# An antibody Fv against a Roseinatronobacter Hpt domain-containing protein

Target sequence: MIAQLYEETRLDELLSLGGAELRDHFLADIQRCQAQLTQSMTFAASDQRQGLEQSRRVLHELRGISLTIGAAPLVKLCAEAEAYCDMGSLQDVIDRHADILTMCAALSDRISAHSAGLS

Starting Fv, with each chain numbered sequentially: VH: QVHLVQSGAEVKEPGSSVTVSCKASGGTLRYLIMSWVRQAPGQGLEWMGGILPILAATTSAQRFQGRVTFTADESTTTVYMDLSSLRSDDTAVYYCARPDSGSGSFSSSPYGNYGISWGQGTLVTVSS VL: EIVMTQSPATLSLSSGERATLSCRASRSIGGNSAWYQQKPGQAPRLLIYDASYRATGFSARFAGSGSGTEFTLTISSLQSEDSAIYYCQQSSLFTRYTFGQGTKVEIK

Backbone model:
């Protein structure tokens, strides 16, 4: 089975429920998680244990957002990165950081495009 | 892992109202839909509705519209179900439930290690 | 709106046998079905989601299959702890769910 970046039917059903207000909340919080993850990964260079714990918490929140909107590939990446945070494996988290950010950006673009159809 | 703890059993008179609470520990309410399901004695599962806490956006099954209200308090991570105009066939165990993907993991499934966390259930008995 | 119809109502089998539970949707739901296990006095547990993916905590003896209107839960080698009521569920609408009436599985 070839996994999609996110499940469009699930996202569409959510946005039909919550409209532009829900869209704006998702966009703001995805952007906040991207920024917080970058901050915590940068901090991990100075204090690895605390940086990884901060990163794990951000990844957990992002995984929850992703689960709700049906972004299965992002759920999977966040879950793997979370596991590596728990294992103390900083390099494996670093290796996934760019892909996580790319998927967040793609998801934000899709959410924004959906609102253009709602207005 | 999220743990959902519900309020205790209640005995109510017909025509009255009940509020069942569901407190989530170990996670945020913000983005995950909390669903409510009930089960009358000896009967199957019946979906009642749910709430998306970030907006307090709700949906309910048609048979409960006008009688059920869902609310959320993010500061206490608690969701509430209010059922009014109670009648004897509302006697049931009421459950809250929400998605739970557990801690970080490696998995081939589309959503990783996917599951549902359920509250322990709240028995509401409506006297006949 | 979608009605989920389960059969049989009760399935009585010996330990080690293969159990097959059926669920029919009144109209196509694609692969958007789930199965739940419920033991007496307990909350239901998610067993199968999206027709065929097993939830955390269940052995490979449990397998789900089907699409469209016909869905099947198979227990390949029935154990005493599998005695429960099994519910199928339509989950094609994210905020609305419909449960079947349940199939009781008993060990002789």
């Amino acid at each position: 089975m070839i996994a999609q970046l996110y499940e469009e039917t699930r996202l569409d059903e959510l946005l039909s429920l919550g409209g532009a207000e829900l869209r704006d909340h998702f966009l703001a919080d995805i952007q906040r998680c991207q920024a917080q993850l970058t901050q915590s990964m940068t901090f991990a260079a100075s204090d690895q244990r605390q940086g990884l714990e901060q990163s794990r918490r951000v990844l957990h929140e992002l995984r929850g957002i992703s689960l709700t909107i049906g972004a299965a590939p992002l759920v999977k990446l966040c879950a793997e990165a979370e596991a590596y945070c728990d294992m103390g494996s900083l390099q494996d988290v670093i290796d996934r950081h760019a892909d996580i950010l790319t998927m967040c950006a793609a998801l934000s673009d899709r959410i924004s495009a959906h609102s253009a159809g709602l207005s | 892992q999220v743990h959902l703890v519900q309020s205790g059993a209640e005995v109510k008179e017909p025509g009255s109202s009940v509020t069942v609470s569901c407190k989530a520990s170990g996670g945020t309410l913000r983005y995950l839909i909390m669903s409510w399901v009930r089960q009358a004695p000896g009967q199957g599962l019946e979906w009642m509705g749910g709430i998306l806490p970030i907006l307090a956006a709700t949906t309910s099954a048609q048979r409960f519209q006008g009688r059920v209200t869902f609310t959320a308090d993010e500061s206490t991570t608690t969701v509430y179900m209010d059922l009014s105009s109670l009648r004897s066939d509302d006697t049931a165990v009421y459950y809250c439930a929400r998605p739970d993907s557990g801690s970080g993991s490696f998995s081939s499934s589309p959503y990783g290690n996917y599951g549902i966390s359920w509250g322990q259930g709240t028995l509401v008995t409506v006297s006949s | 709106e979608i009605v989920m119809t389960q059969s049989p109502a009760t399935l009585s089998l010996s330990s080690g046998e293969r159990a097959t539970l059926s669920c029919r949707a009144s109209r196509s739901i694609g692969g958007n079905s789930a199965w739940y296990q419920q033991k007496p006095g307990q909350a239901p547990r998610l067993l199968i989601y999206d027709a065929s993916y097993r939830a955390t905590g269940f052995s490979a003896r449990f397998a789900g299959s089907g699409s469209g209107t016909e869905f099947t839960l198979t227990i390949s080698s029935l154990q005493s702890e599998d005695s429960a009521i099994y519910y199928c569920q339509q989950s094609s609408l994210f905020t609305r769910y419909t449960f079947g009436q349940g199939t009781k599985v008993e060990i002789k």

Binding was never measured; all structures and effects described here were computed.

## The heavy-chain loops

Predicted affinity after heavy I33L + S109G stood above that of the parent sequence, here the starting Fv. In CDR-H1, position 33 went from grazing target L14 to grazing L17. In CDR-H3, S109 had made no steady contact, whereas the glycine formed a backbone hydrogen bond to target K76, perhaps because it let the loop bend more freely. Heavy Y31 gained a hydrogen bond to target E61 and heavy L32 settled against target L67 and T68, although heavy G102 and S105 lost backbone hydrogen bonds. Neither edit could be credited alone, and both were carried forward.

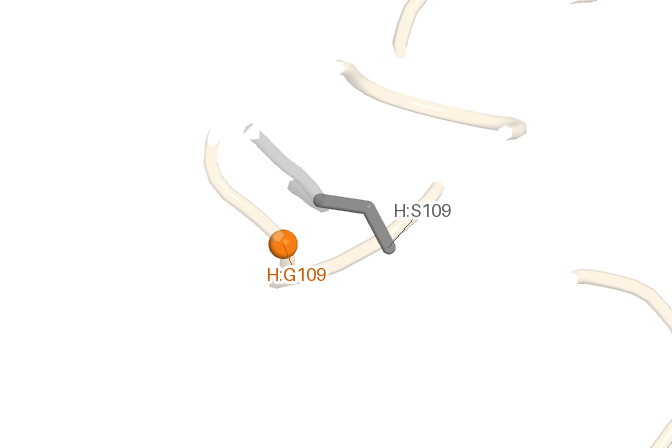
Heavy S109G, with no target residue near enough to draw; close-ups show the old side chain in gray, the new in orange and target residues in blue. Throughout, dashed lines are the polar contacts of just the one model drawn; the discussion ignores those that don't recur across predictions.

In this binder, heavy L55R + light L93I reduced predicted binding. Heavy L55, in CDR-H2, had rested against target E21 and L22, and the arginine made a salt bridge with E21 while lying along L22 and H25. In CDR-L3, however, the isoleucine only brushed target E13, losing the leucine's backbone hydrogen bond to it and its packing on L17. Neighbouring heavy L52 and I54 also lost some packing. The new salt bridge apparently did not offset these losses, and the mutant was dropped.

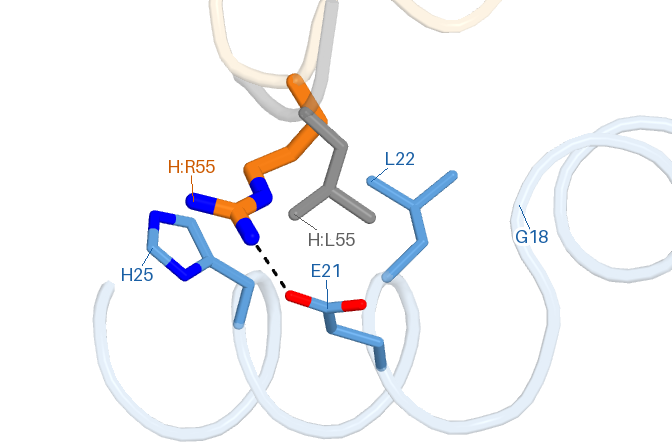
Heavy L55R beside target G18, E21, L22 and H25.

Judged against the parent sequence, the heavy L55G mutant had a firmer modelled hold on the target. The glycine gave up the leucine's packing on target E21 and L22 and merely skimmed H25. Elsewhere, heavy L52 reached target T68 and heavy F106 gained packing on target E80 and A83, while heavy Y31, heavy L32 and light L93 each lost some contact. Removing the side chain may have let the loops seat more comfortably against the helices. The edit was kept.

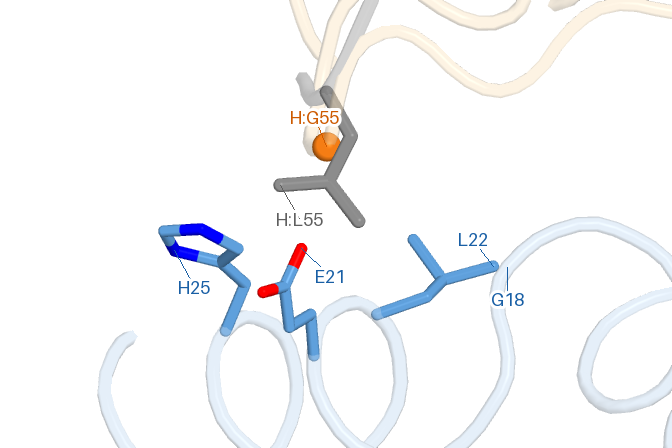
Heavy L55G beside target G18, E21, L22 and H25.

Following heavy F106Y + Y111I, the binder was predicted to bind less tightly. Both positions lie in CDR-H3. F106 had covered target E80, A83, Y84 and M87, but the tyrosine only grazed K76. Y111 had spread across target L67, G70, A72 and V75, of which isoleucine retained just A72, and heavy Y114 also came off L67. A short branched side chain probably could not cover this nonpolar patch as a flat ring did, though the mutant did not separate the edits. Neither was kept.

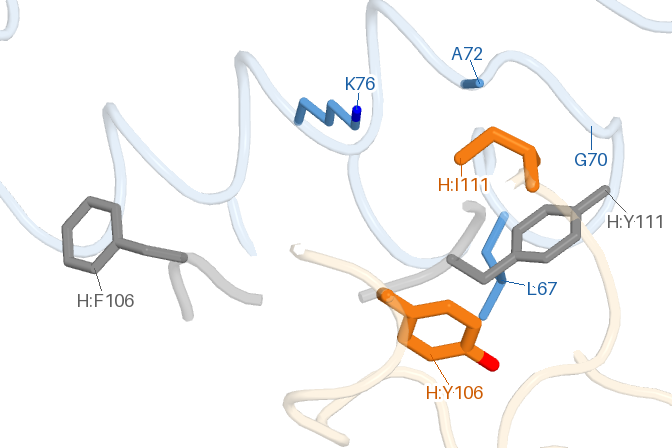
Heavy Y111I and F106Y with target L67, G70, A72 and K76, the old binder overlaid on the new pose.

## The light and heavy CDR3 loops

With light L93S + T95I, computed affinity rose above that of the parent sequence. L93 had bonded to target E13 through the backbone, and the serine offered a side-chain hydrogen bond instead. T95 had had no steady partner, whereas the isoleucine packed against target E13 and L17. The pair plausibly suited this mixed surface, with a hydroxyl for the acid and a hydrocarbon side chain for the leucine. Both edits entered the parent sequence.

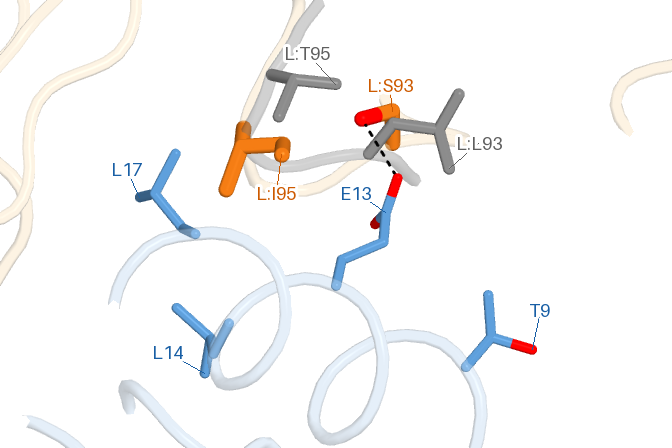
Light L93S and T95I with target T9, E13, L14 and L17.

On its own, heavy F106Y did not appreciably alter predicted binding. The phenylalanine had lain on target E80, A83 and Y84, while the tyrosine held no steady contact. That packing therefore seemed dispensable, which pointed to Y111I as the likelier cause of the earlier paired loss. The parent sequence kept F106.

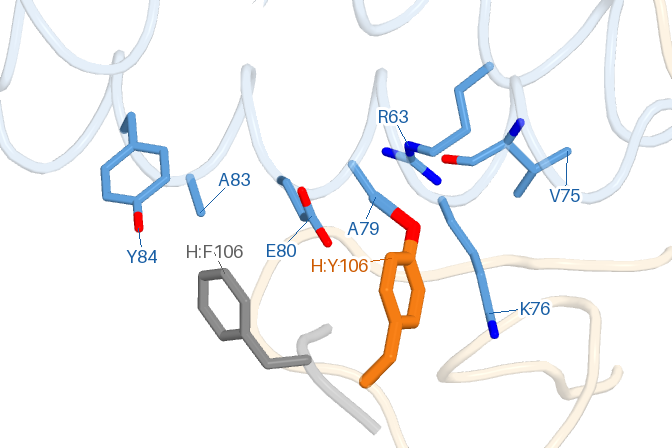
Heavy F106Y among target residues including K76, E80, A83 and Y84.

The modelled hold of the heavy S101D mutant was neither firmer nor looser than that of the parent sequence. The aspartate preserved the serine's backbone hydrogen bond to target R63 and added hydrogen bonds and packing with H60, to which heavy G102 also bonded. The contacts did not explain why this brought no gain, though the cost of stripping water from a carboxylate may have contributed. The edit was not adopted.

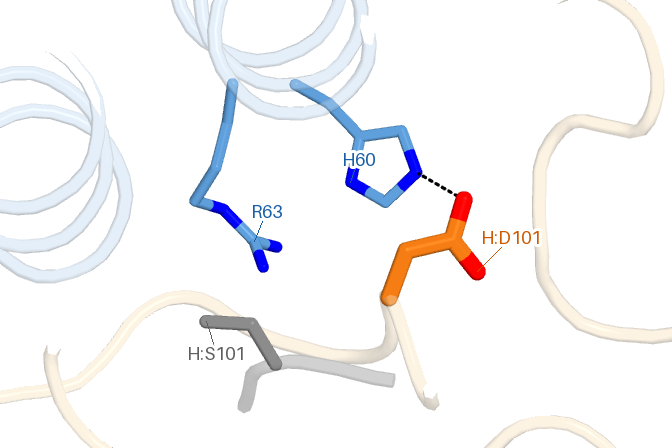
Heavy S101D with target H60 and R63, the old binder overlaid on the new pose.

After heavy G112T + light F94E, the Fv was expected to bind less tightly. Heavy G112 had skimmed target K76, and the threonine found no steady partner. Light F94 had packed on target R10, L14 and T68; the glutamate formed a salt bridge with R10 and kept the backbone bond to E13, but let go of L14 and T68. The pose shifted, and heavy Y31, L32 and L52 all lost contacts. Either the missing ring or a less flexible CDR-H3 could have been responsible, and both edits were discarded.

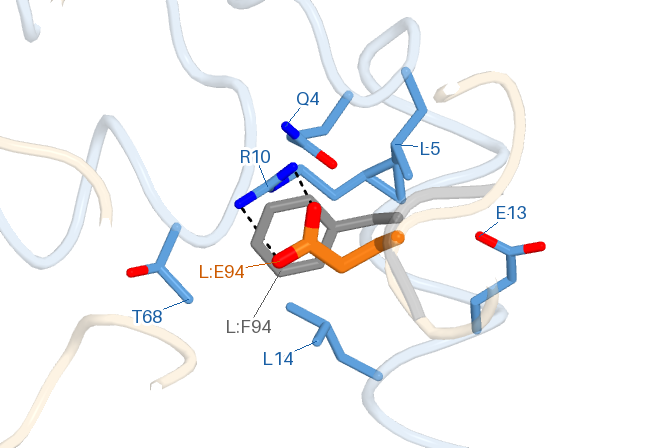
Light F94E near target R10, E13, L14 and T68.

## Contacts around target D29, L22 and E13

Predicted affinity after heavy R30Y + light S93T fell below that of the parent sequence. The CDR-H1 arginine had formed a salt bridge with target D29, whereas the uncharged tyrosine only brushed H25 and D29. The threonine leaned on target E13 without the serine's hydrogen bond. Light I95 also lost its packing on E13, and heavy S101 its backbone bond to target R63. Each edit removed a polar link to a target acid, so either could have mattered. The mutant was set aside.

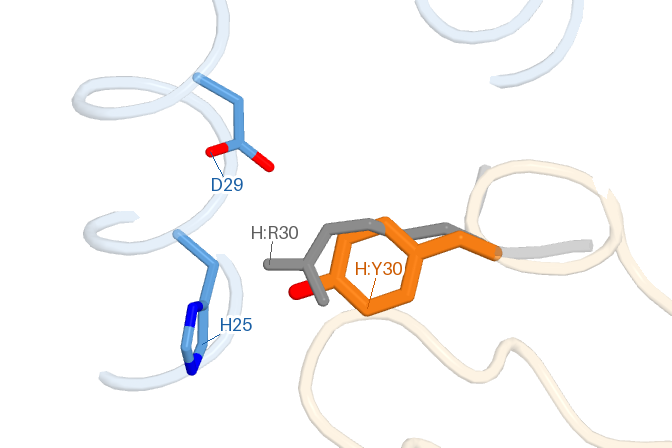
Heavy R30Y beside target H25 and D29.

In this Fv, heavy L52S + light F94S sharply reduced predicted binding. Heavy L52 had packed on target L22 and T68, but the serine scarcely reached L22. The serine at light 94 stayed on target R10 and added a hydrogen bond to E13, while losing L14 and T68. Heavy Y31 traded its hydrogen bonds to target R32 and E61 for packing on F26 and T68, and light D50 came near the like charge of target E7. Shrinking both side chains probably left the nonpolar surface around T68 poorly filled. Neither edit was retained.

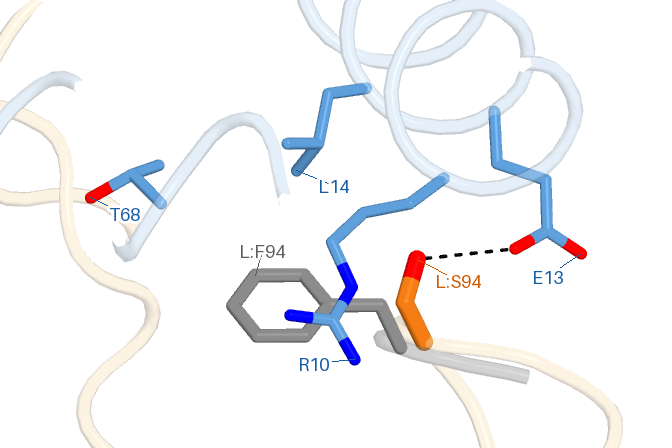
Light F94S near target R10, E13, L14 and T68.

Set against the parent sequence, heavy S103Q + light F94D gave about the same computed hold. Heavy 103 touched target R63 only lightly with either side chain. The aspartate lost the phenylalanine's contacts and sat near the like-charged target E13, and light S93 lost its hydrogen bond there, while light I95 gained packing on target L14. That packing may have compensated, but the contacts did not fully explain the tolerance. The ring at light 94 thus appeared replaceable, casting suspicion on heavy G112T and L52S in the earlier pairs. The parent sequence was unchanged.

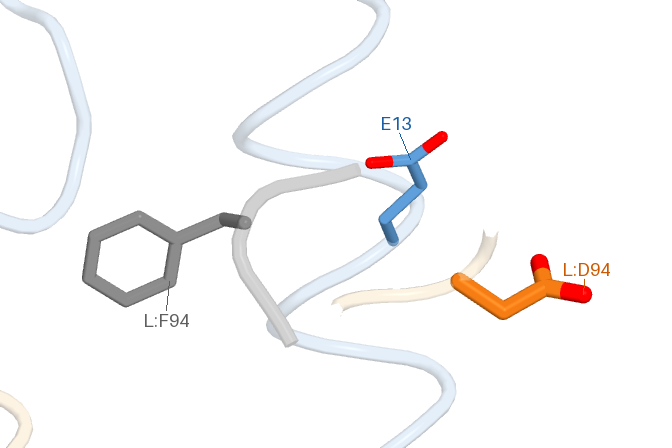
Light F94D beside target E13, the old binder overlaid on the new pose.

Following heavy I54L + Y111E, the binder was predicted to bind far less tightly. The leucine in CDR-H2 packed on target L22, H25 and F26 just as the isoleucine had. The glutamate lost the tyrosine's whole footprint on target L67, G70, A72 and V75. The pose shifted, with heavy L32, S101 and F106 losing contacts too. A charge suits such a nonpolar patch poorly, so Y111E was the likelier cause, although it was not tested alone. The mutant was dropped.

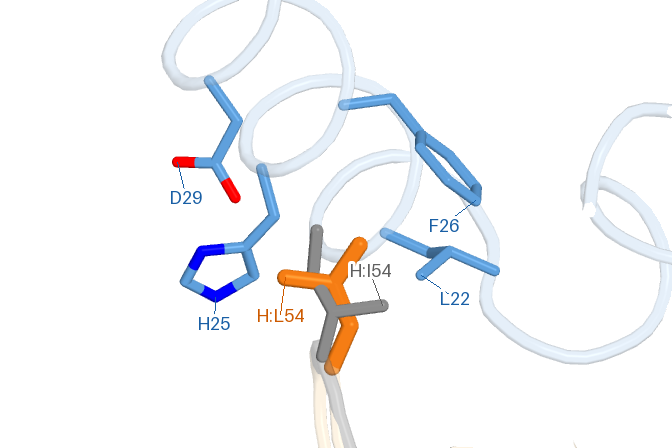
Heavy I54L with target L22, H25, F26 and D29.

## The CDR1 loops and their neighbours

Modelled affinity after light I29V stood level with that of the parent sequence. Neither side chain at this CDR-L1 position made steady contact with the target, so trimming a methyl group presumably mattered little. The isoleucine stayed.

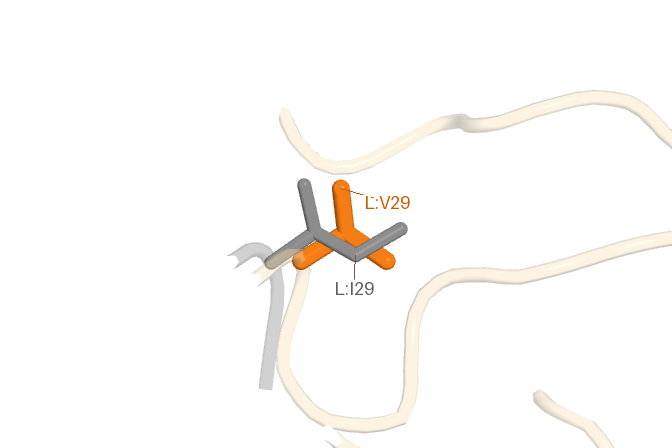
Light I29V, with no target residue near enough to draw.

Heavy R30K + A57P left predicted binding essentially unaltered. The lysine maintained the salt bridge with target D29, though it lay close to the like charge of target R32. In CDR-H2, the proline kept the alanine's packing on target L17 and extended it to G18. Both replacements seemed able to do the original jobs, but neither was carried forward.

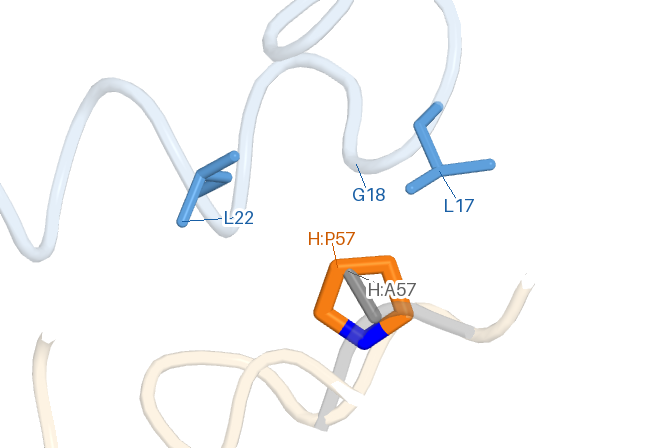
Heavy A57P beside target L17, G18 and L22.

Compared with the parent sequence, the heavy Y31N + L32D mutant had a looser predicted hold. Y31 had hydrogen-bonded to target D29, R32 and E61 and packed on D29, E61, G64 and I65. The shorter asparagine kept only the I65 packing and the backbone bond to target T68. L32 had rested on target L67, whereas the aspartate just grazed T68, and light F94 lost its packing on T68 as well. Small polar residues probably lacked both the reach and the nonpolar surface needed here. Both edits were discarded.

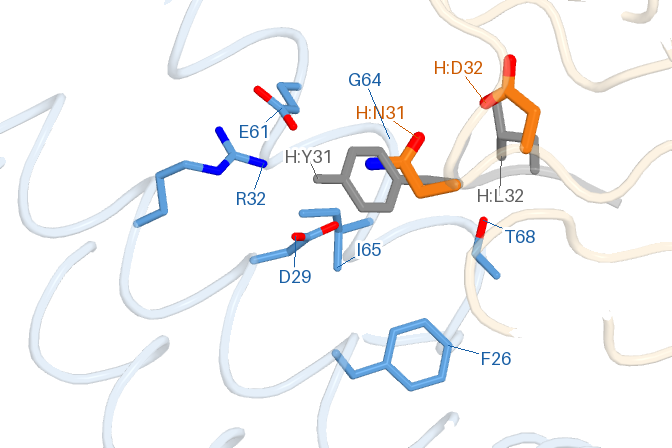
Heavy Y31N and L32D among target residues including D29, R32, E61, I65 and T68.

With heavy P99I + S101W, the Fv was expected to bind about as tightly as the parent sequence. P99 had skimmed target L67 and S101 had made a backbone bond to target R63, but neither replacement held a steady contact. The pose shifted: heavy D100 formed a salt bridge with target R10, heavy S103 bonded to target E7 and heavy L52 reached target L14, while heavy Y31, L32 and F106 lost contacts. The gains and losses may have cancelled, and the edits were not adopted.

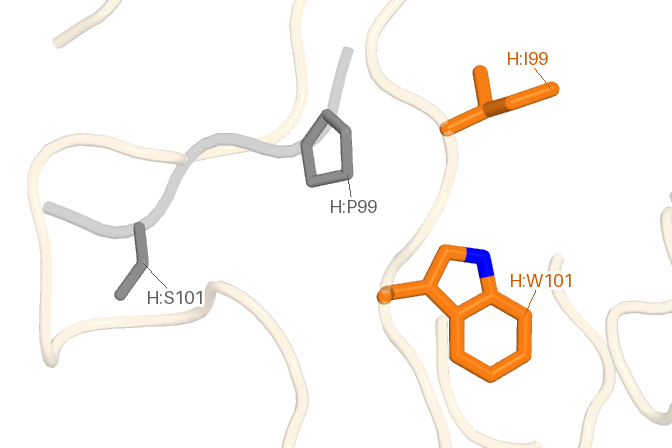
Heavy S101W and P99I, the old binder overlaid on the new pose, with no target residue near enough to draw.

## The interface as a whole

The best design carried heavy I33L + L55G + S109G and light L93S + T95I. It was predicted to bind far better than the starting Fv, and its interface was modelled with confidence.

Final sequence: VH: QVHLVQSGAEVKEPGSSVTVSCKASGGTLRYLLMSWVRQAPGQGLEWMGGILPIGAATTSAQRFQGRVTFTADESTTTVYMDLSSLRSDDTAVYYCARPDSGSGSFSSGPYGNYGISWGQGTLVTVSS VL: EIVMTQSPATLSLSSGERATLSCRASRSIGGNSAWYQQKPGQAPRLLIYDASYRATGFSARFAGSGSGTEFTLTISSLQSEDSAIYYCQQSSSFIRYTFGQGTKVEIK

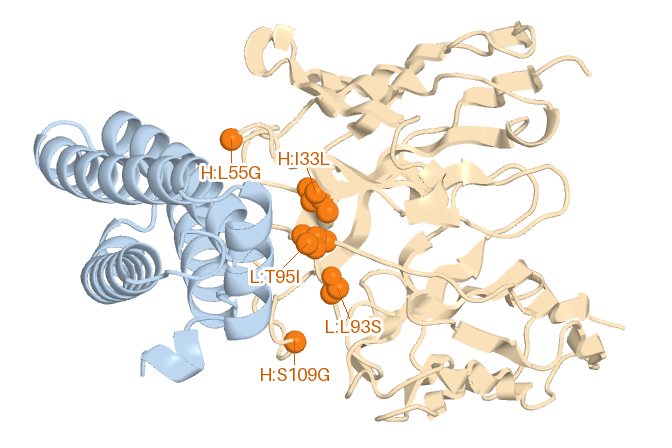
The whole final complex, with the target in pale blue, the binder in pale orange and the side chains that differ from the start as orange spheres.

The predictions favored nonpolar cover of the target's helical face, supported by well-placed polar contacts. Because most edits came in pairs, the roles of individual positions remained largely inferences. The interface appeared to rest on an aromatic ring at heavy 111 over target L67, G70, A72 and V75, and on a tyrosine at heavy 31 spanning target D29, R32, E61 and I65. Aliphatic side chains at heavy 32, 52 and 54 covered target L67, T68, L22 and F26, and either arginine or lysine at heavy 30 paired with target D29.

The models also preferred glycine at heavy 55, leucine at heavy 33 together with glycine at heavy 109, and serine at light 93 together with isoleucine at light 95 against target E13 and L17. Heavy 101, heavy 106 and light 94 each tolerated at least one replacement despite contacting the target. The predictions argued against shortening or charging heavy 111, placing small polar residues at heavy 31, 32 or 52, and removing the positive charge at heavy 30. They gave no support to trading existing packing for a new salt bridge.